User: The target is the RQC P-site tRNA stabilizing factor from Bacillota, possibly one domain of it: MRIDKFLKVSRLVKRRPIAKEMADQGRIKVNGRVVKSSYDVKVGDVIEVGYGKRQIKAKVRNIRETTKKSEASELYELID

The starting binder is an antibody Fv: VH: EVQLVQSGAEVKKPGSSVKVSCKASGGTFSFSYISWVRQAPGQGLEWMGGIFPTYGITNYAQKFQGRVTITADESTSTAYMELSSLRSEDTAVYYCARYGGFRPDGDSWGQGTLVTVSS VL: NFMLTQPHSVSESPGKTVTISCTRSSGNIGRMAVYWYQQRPGSAPTTVIYRDNERPSGVPDRFSGSIDSSSNSASLTISGLKTEDEADYYCQSIDSSTGGDVFGGGTKLTVL

Where do they meet?

Advisor: On the target's strands and loops, mainly from Gly26 to Lys42. The heavy chain lays aromatic rings against this surface, while the light chain pairs charges with target Arg33, Lys36 and Asp40. Numbering is sequential along each chain, following no antibody scheme. Every structure and binding effect here is computed rather than measured. Each round is compared with the reference, the best design so far.

User: Does heavy-chain Phe52→His make the binder stick better?

Advisor: No, it makes predicted binding worse. In CDR-H2, Phe52 rests against target Asn31 and Gly32. The smaller, more polar histidine may cover them less well, but the variant cannot be placed reliably enough to tell.

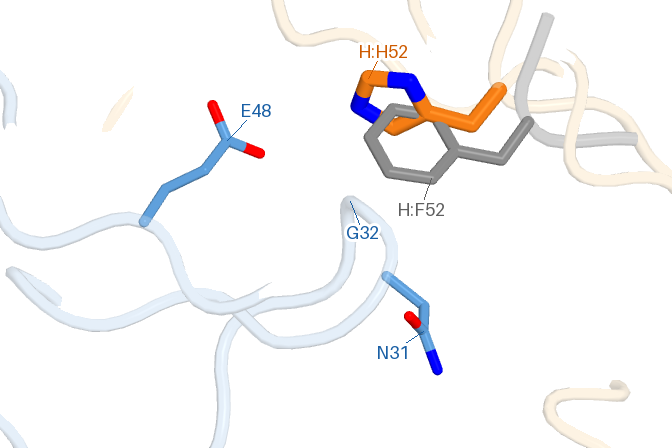
Heavy-chain Phe52→His, with the old side chain gray, the new one orange, and target Asn31, Gly32 and Glu48 blue. Throughout, dashed lines are the polar contacts of just the one model drawn; only those that persist from model to model count as bonds in the text.

User: Consider heavy-chain Phe102→Leu. Does it raise, lower or preserve binding?

Advisor: It lowers predicted binding. This CDR-H3 ring spreads across target Gly26 through Lys29 and reaches Gln55. Leucine's contacts are uncertain, but the result suggests that hydrophobicity alone cannot replace a broad, flat ring.

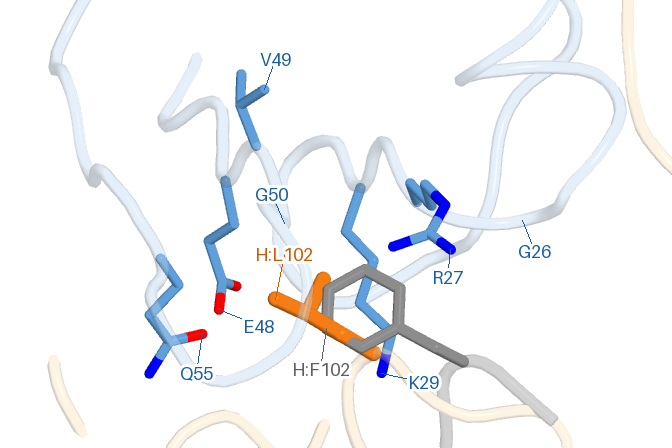
Heavy-chain Phe102→Leu, with target Gly26, Arg27, Lys29 and Gln55.

User: Is binding lower or higher after light-chain Arg31→Asn/Asp52→Arg?

Advisor: Lower, as modelled. Light-chain Arg31 and Asp52 form salt bridges with target Asp40 and Lys36, respectively. The new geometry is unclear, but asparagine has no charge and arginine could repel the lysine. Either replacement might be responsible.

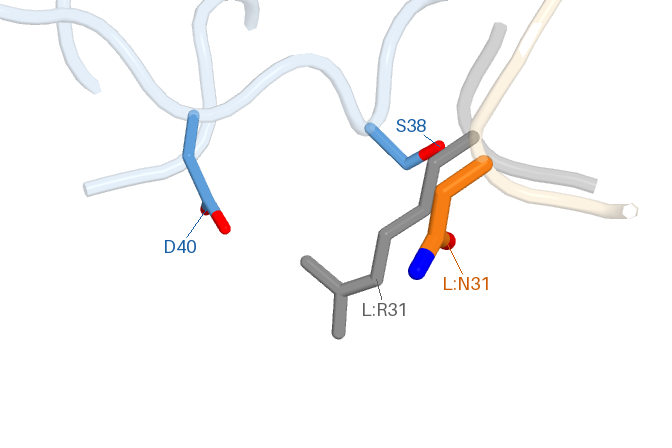
Light-chain Arg31→Asn, overlaid on the reference structure, with target Ser38 and Asp40.

User: State how heavy-chain Phe52→Ile/Phe102→Leu alters the interaction.

Advisor: The computed interaction is diminished. The rings covering target Asn31 and Gly32 and the stretch beginning at Gly26 both become aliphatic, and no dependable arrangement emerges. Leu102 is already unfavorable alone, so isoleucine's share is unknown.

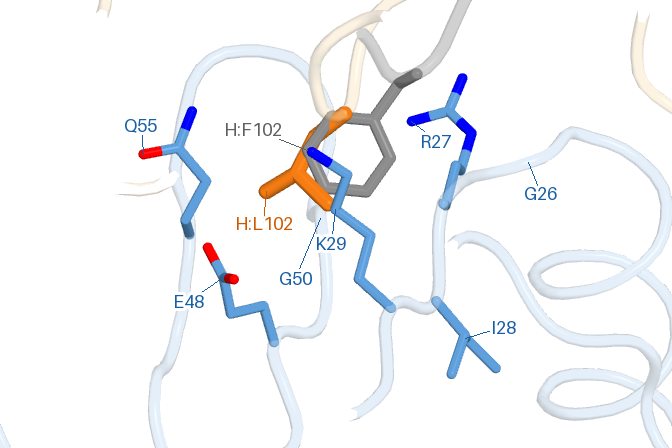
Heavy-chain Phe102→Leu, with target Gly26 through Lys29, Glu48 and Gln55.

User: What's light-chain Gly30→Gln/Asp101→Ala likely to do to binding?

Advisor: Diminish it, according to the prediction. The backbone of light-chain Gly30 hydrogen-bonds to target Ser38, and Asp101 in CDR-L3 pairs with target Arg33. Alanine cannot keep that salt bridge, and glutamine may restrict the loop, though the new contacts are unresolved.

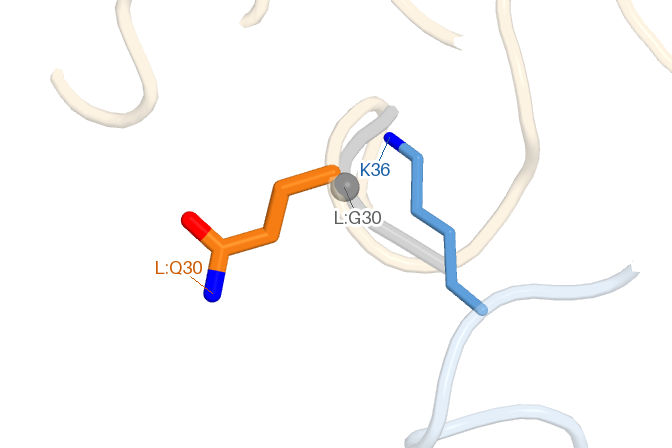
Light-chain Gly30→Gln, superimposed on the reference, with target Lys36.

User: What would you expect from heavy-chain Phe52→Asn?

Advisor: Expect roughly unchanged binding, so the reference stays. Asparagine gives up the ring's contact with target Gly32 but still touches Asn31 and hydrogen-bonds to its backbone. That bond may compensate for the missing ring.

Elsewhere, the light-chain Arg31 backbone gains a hydrogen bond to target Ser38, while the light-chain Met32 backbone loses its bond to target Lys36. Heavy-chain Phe102 lets go of target Gln55, and light-chain Arg51 of target Gly26.

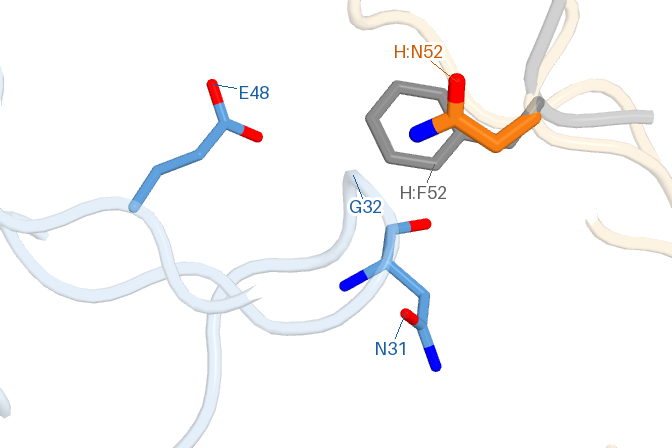
Heavy-chain Phe52→Asn, with target Asn31, Gly32 and Glu48.

User: Does light-chain Arg31→Trp/Asp52→Gln make the binder hold more tightly?

Advisor: No, modelled binding worsens. Neutral side chains replace the partners of target Asp40 and Lys36. Lost charge pairing or tryptophan's bulk could be the cause, but there is no trustworthy structure to decide between them.

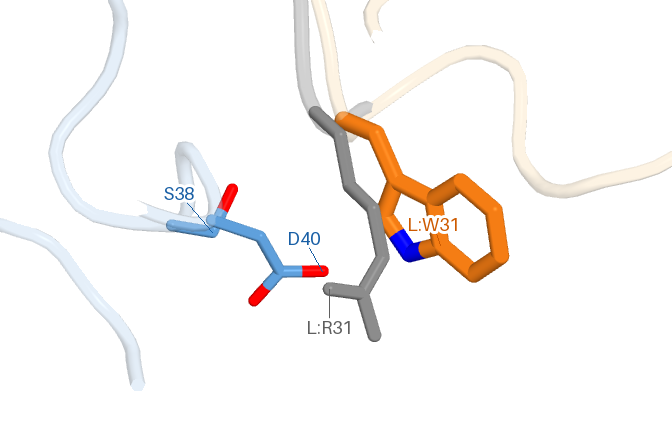
Light-chain Arg31→Trp, overlaid on the reference, with target Ser38 and Asp40.

User: Consider heavy-chain Tyr99→Ile/light-chain Asp52→Glu. Is binding raised, lowered or preserved?

Advisor: Lowered, in the prediction. The tyrosine lies against target Arg33, and the aspartate pairs with target Lys36. Isoleucine lacks an aromatic face for the arginine, while glutamate keeps the charge but lengthens its reach. Either could matter, and where they settle is uncertain.

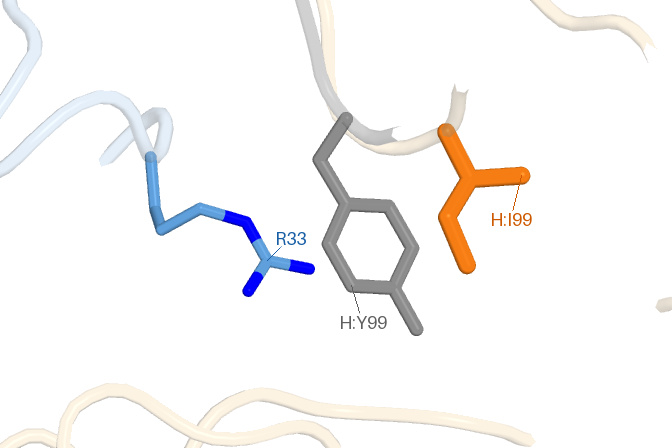
Heavy-chain Tyr99→Ile, with target Arg33.

User: Is binding lower or higher after heavy-chain Pro104→Lys/Asp105→Glu?

Advisor: Neither; it is predicted to be essentially the same. These CDR-H3 positions make no lasting contact with the target before or after, which probably explains their tolerance. The replacements are not carried forward.

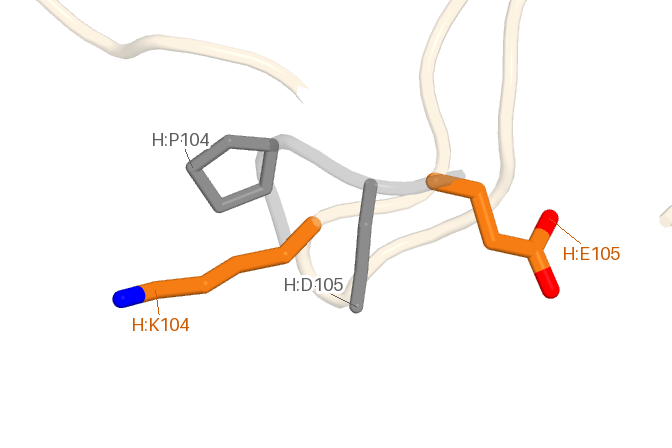
Heavy-chain Pro104→Lys/Asp105→Glu, with no target residue near enough to draw.

User: How does heavy-chain Tyr55→Leu/light-chain Tyr50→Glu alter the interaction?

Advisor: It weakens the modelled interaction. Heavy-chain Tyr55 covers the hydrophobic target residues Val46 and Ile79, whereas light-chain Tyr50, in the framework, has no consistent target contact. Leucine may cover less surface, or the new charge may disturb nearby loops. The variant's placement is too doubtful to say.

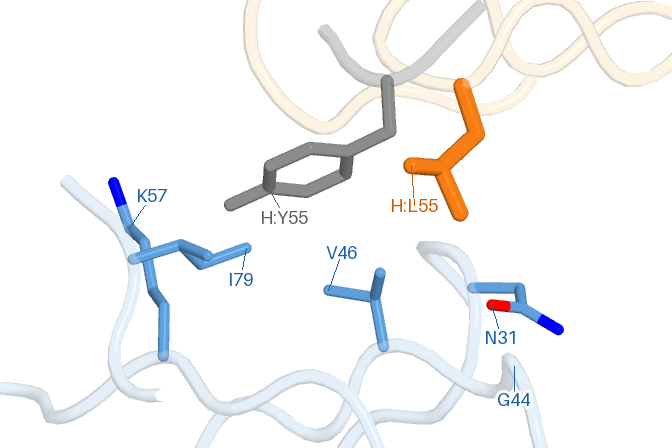
Heavy-chain Tyr55→Leu, with target Val46, Lys57 and Ile79.

User: What's heavy-chain Tyr33→Asp/light-chain Asp101→Tyr likely to do?

Advisor: It is predicted to diminish binding. Both original residues hold target Arg33, the tyrosine through packing and a hydrogen bond, the aspartate through a salt bridge. The tyrosine also touches target Gly32. Ring and charge apparently cannot trade places, although the swapped contacts remain undefined.

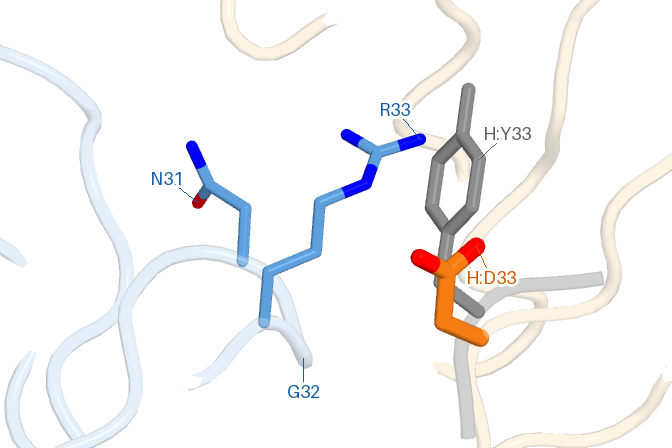
Heavy-chain Tyr33→Asp, with target Asn31, Gly32 and Arg33.

User: What would you expect from heavy-chain Phe102→Gln/light-chain Ser96→Leu?

Advisor: Expect weaker binding. The ring beside target Gly26 is removed again. Light-chain Ser96 sits against target Tyr39, with its backbone bonded to target Lys42, and leucine might crowd that spot. No clear binding mode emerges, but losing the ring could be explanation enough.

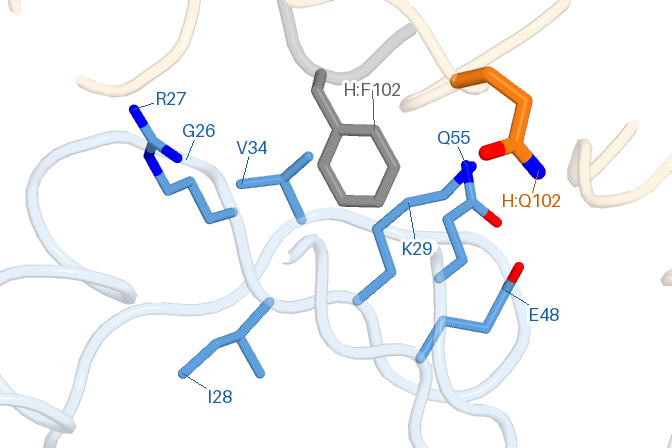
Heavy-chain Phe102→Gln, superimposed on the reference, with target Gly26 through Lys29 and Gln55.

User: Does light-chain Arg31→Glu/Gly99→Tyr make the binder stick better?

Advisor: No, computed binding is worse. Light-chain Arg31 pairs with target Asp40, which glutamate could repel. The backbone of light-chain Gly99 hydrogen-bonds to target Arg33, and a tyrosine may not fit there. Without a reliable new structure, both remain inferences.

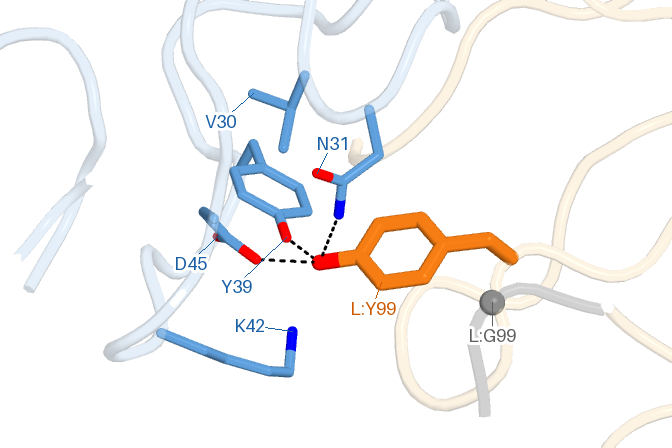
Light-chain Gly99→Tyr, with target Asn31, Tyr39 and Lys42.

User: Consider light-chain Ala33→Phe. Does it raise, lower or preserve binding?

Advisor: It raises predicted binding by a large margin, and this design becomes the reference. The CDR-L1 alanine only grazes target Val34 and Lys36, whereas phenylalanine lies against Gly26, Val34, Val35 and Lys36. The ring probably fills spare room, where the valines and the lysine's hydrocarbon stem offer nonpolar surface.

Heavy-chain Gly100 also gains a backbone-to-backbone hydrogen bond with target Val34, and heavy-chain Phe52 and Tyr55 reach target Val46 and Lys59, respectively. The gain comes despite target Arg33 losing its hydrogen bond to heavy-chain Tyr33 and its packing with heavy-chain Tyr99, and target Asp40 losing its salt bridge to light-chain Arg31.

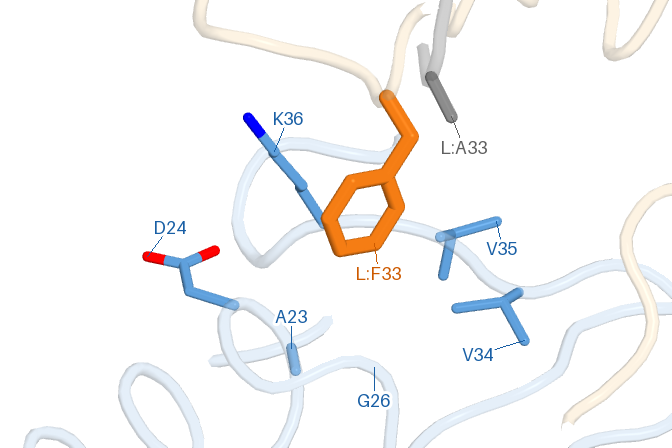
Light-chain Ala33→Phe, with target Gly26, Val34, Val35 and Lys36.

User: Is binding lower or higher after heavy-chain Phe52→Tyr/light-chain Met32→Tyr?

Advisor: Higher, as predicted, and both replacements join the reference. Heavy-chain Tyr52 stays on target Asn31 and Gly32, leaves Val46, and now touches and hydrogen-bonds to Glu48. Light-chain Tyr32 keeps methionine's contact with target Tyr39 but drops Lys36. A hydroxyl meeting a carboxylate is a plausible source of the gain, but neither replacement is tested alone.

Light-chain Arg31 also regains its salt bridge with target Asp40 and bonds to the target Ser38 backbone, while heavy-chain Ile57 meets target Val46 again. Heavy-chain Phe31 loses contact with target Glu48 and Lys57, and heavy-chain Tyr33 with target Gly32.

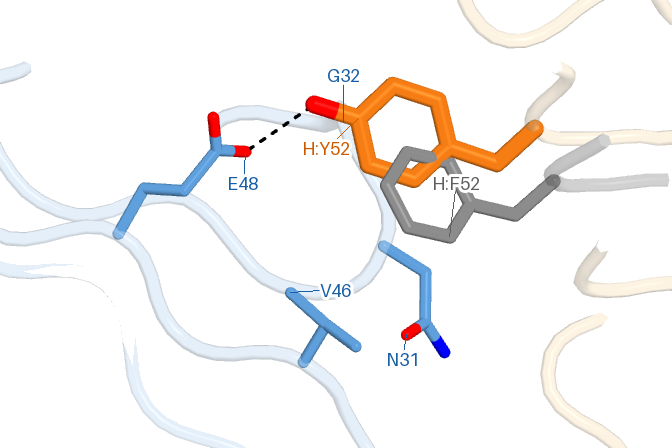
Heavy-chain Phe52→Tyr, with target Asn31, Gly32, Val46 and Glu48.

User: Which design is best overall?

Advisor: The one carrying heavy-chain Phe52→Tyr and light-chain Met32→Tyr/Ala33→Phe. It is predicted to bind far better than the start, with a confidently modelled interface. Its sequence is: VH: EVQLVQSGAEVKKPGSSVKVSCKASGGTFSFSYISWVRQAPGQGLEWMGGIYPTYGITNYAQKFQGRVTITADESTSTAYMELSSLRSEDTAVYYCARYGGFRPDGDSWGQGTLVTVSS VL: NFMLTQPHSVSESPGKTVTISCTRSSGNIGRYFVYWYQQRPGSAPTTVIYRDNERPSGVPDRFSGSIDSSSNSASLTISGLKTEDEADYYCQSIDSSTGGDVFGGGTKLTVL

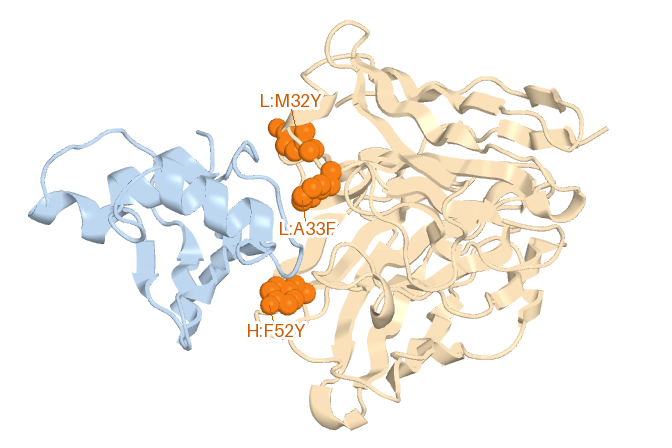
The whole final complex, with the target pale blue, the binder pale orange, and side chains that differ from the start as orange spheres.

User: What does this target want from a binder?

Advisor: The predictions most clearly favor a large nonpolar side chain, here phenylalanine, at light-chain 33 against target Val34 through Lys36. They also favor the combination of tyrosines at heavy-chain 52, bonding to target Glu48, and light-chain 32, beside target Tyr39. Heavy-chain 102 does best keeping its ring near target Gly26.

Less directly, since the evidence comes from paired replacements, they favor surrounding target Arg33 with heavy-chain Tyr33 and Tyr99 and light-chain Asp101, and covering target Val46 and Ile79 with heavy-chain Tyr55. The same holds for light-chain Asp52 opposite target Lys36 and light-chain Arg31 near target Asp40.

The predictions disfavor histidine at heavy-chain 52, leucine at heavy-chain 102, and combinations that strip contacting rings or remove or reverse those charges. They reward keeping the existing partners while adding packing where a small side chain leaves room.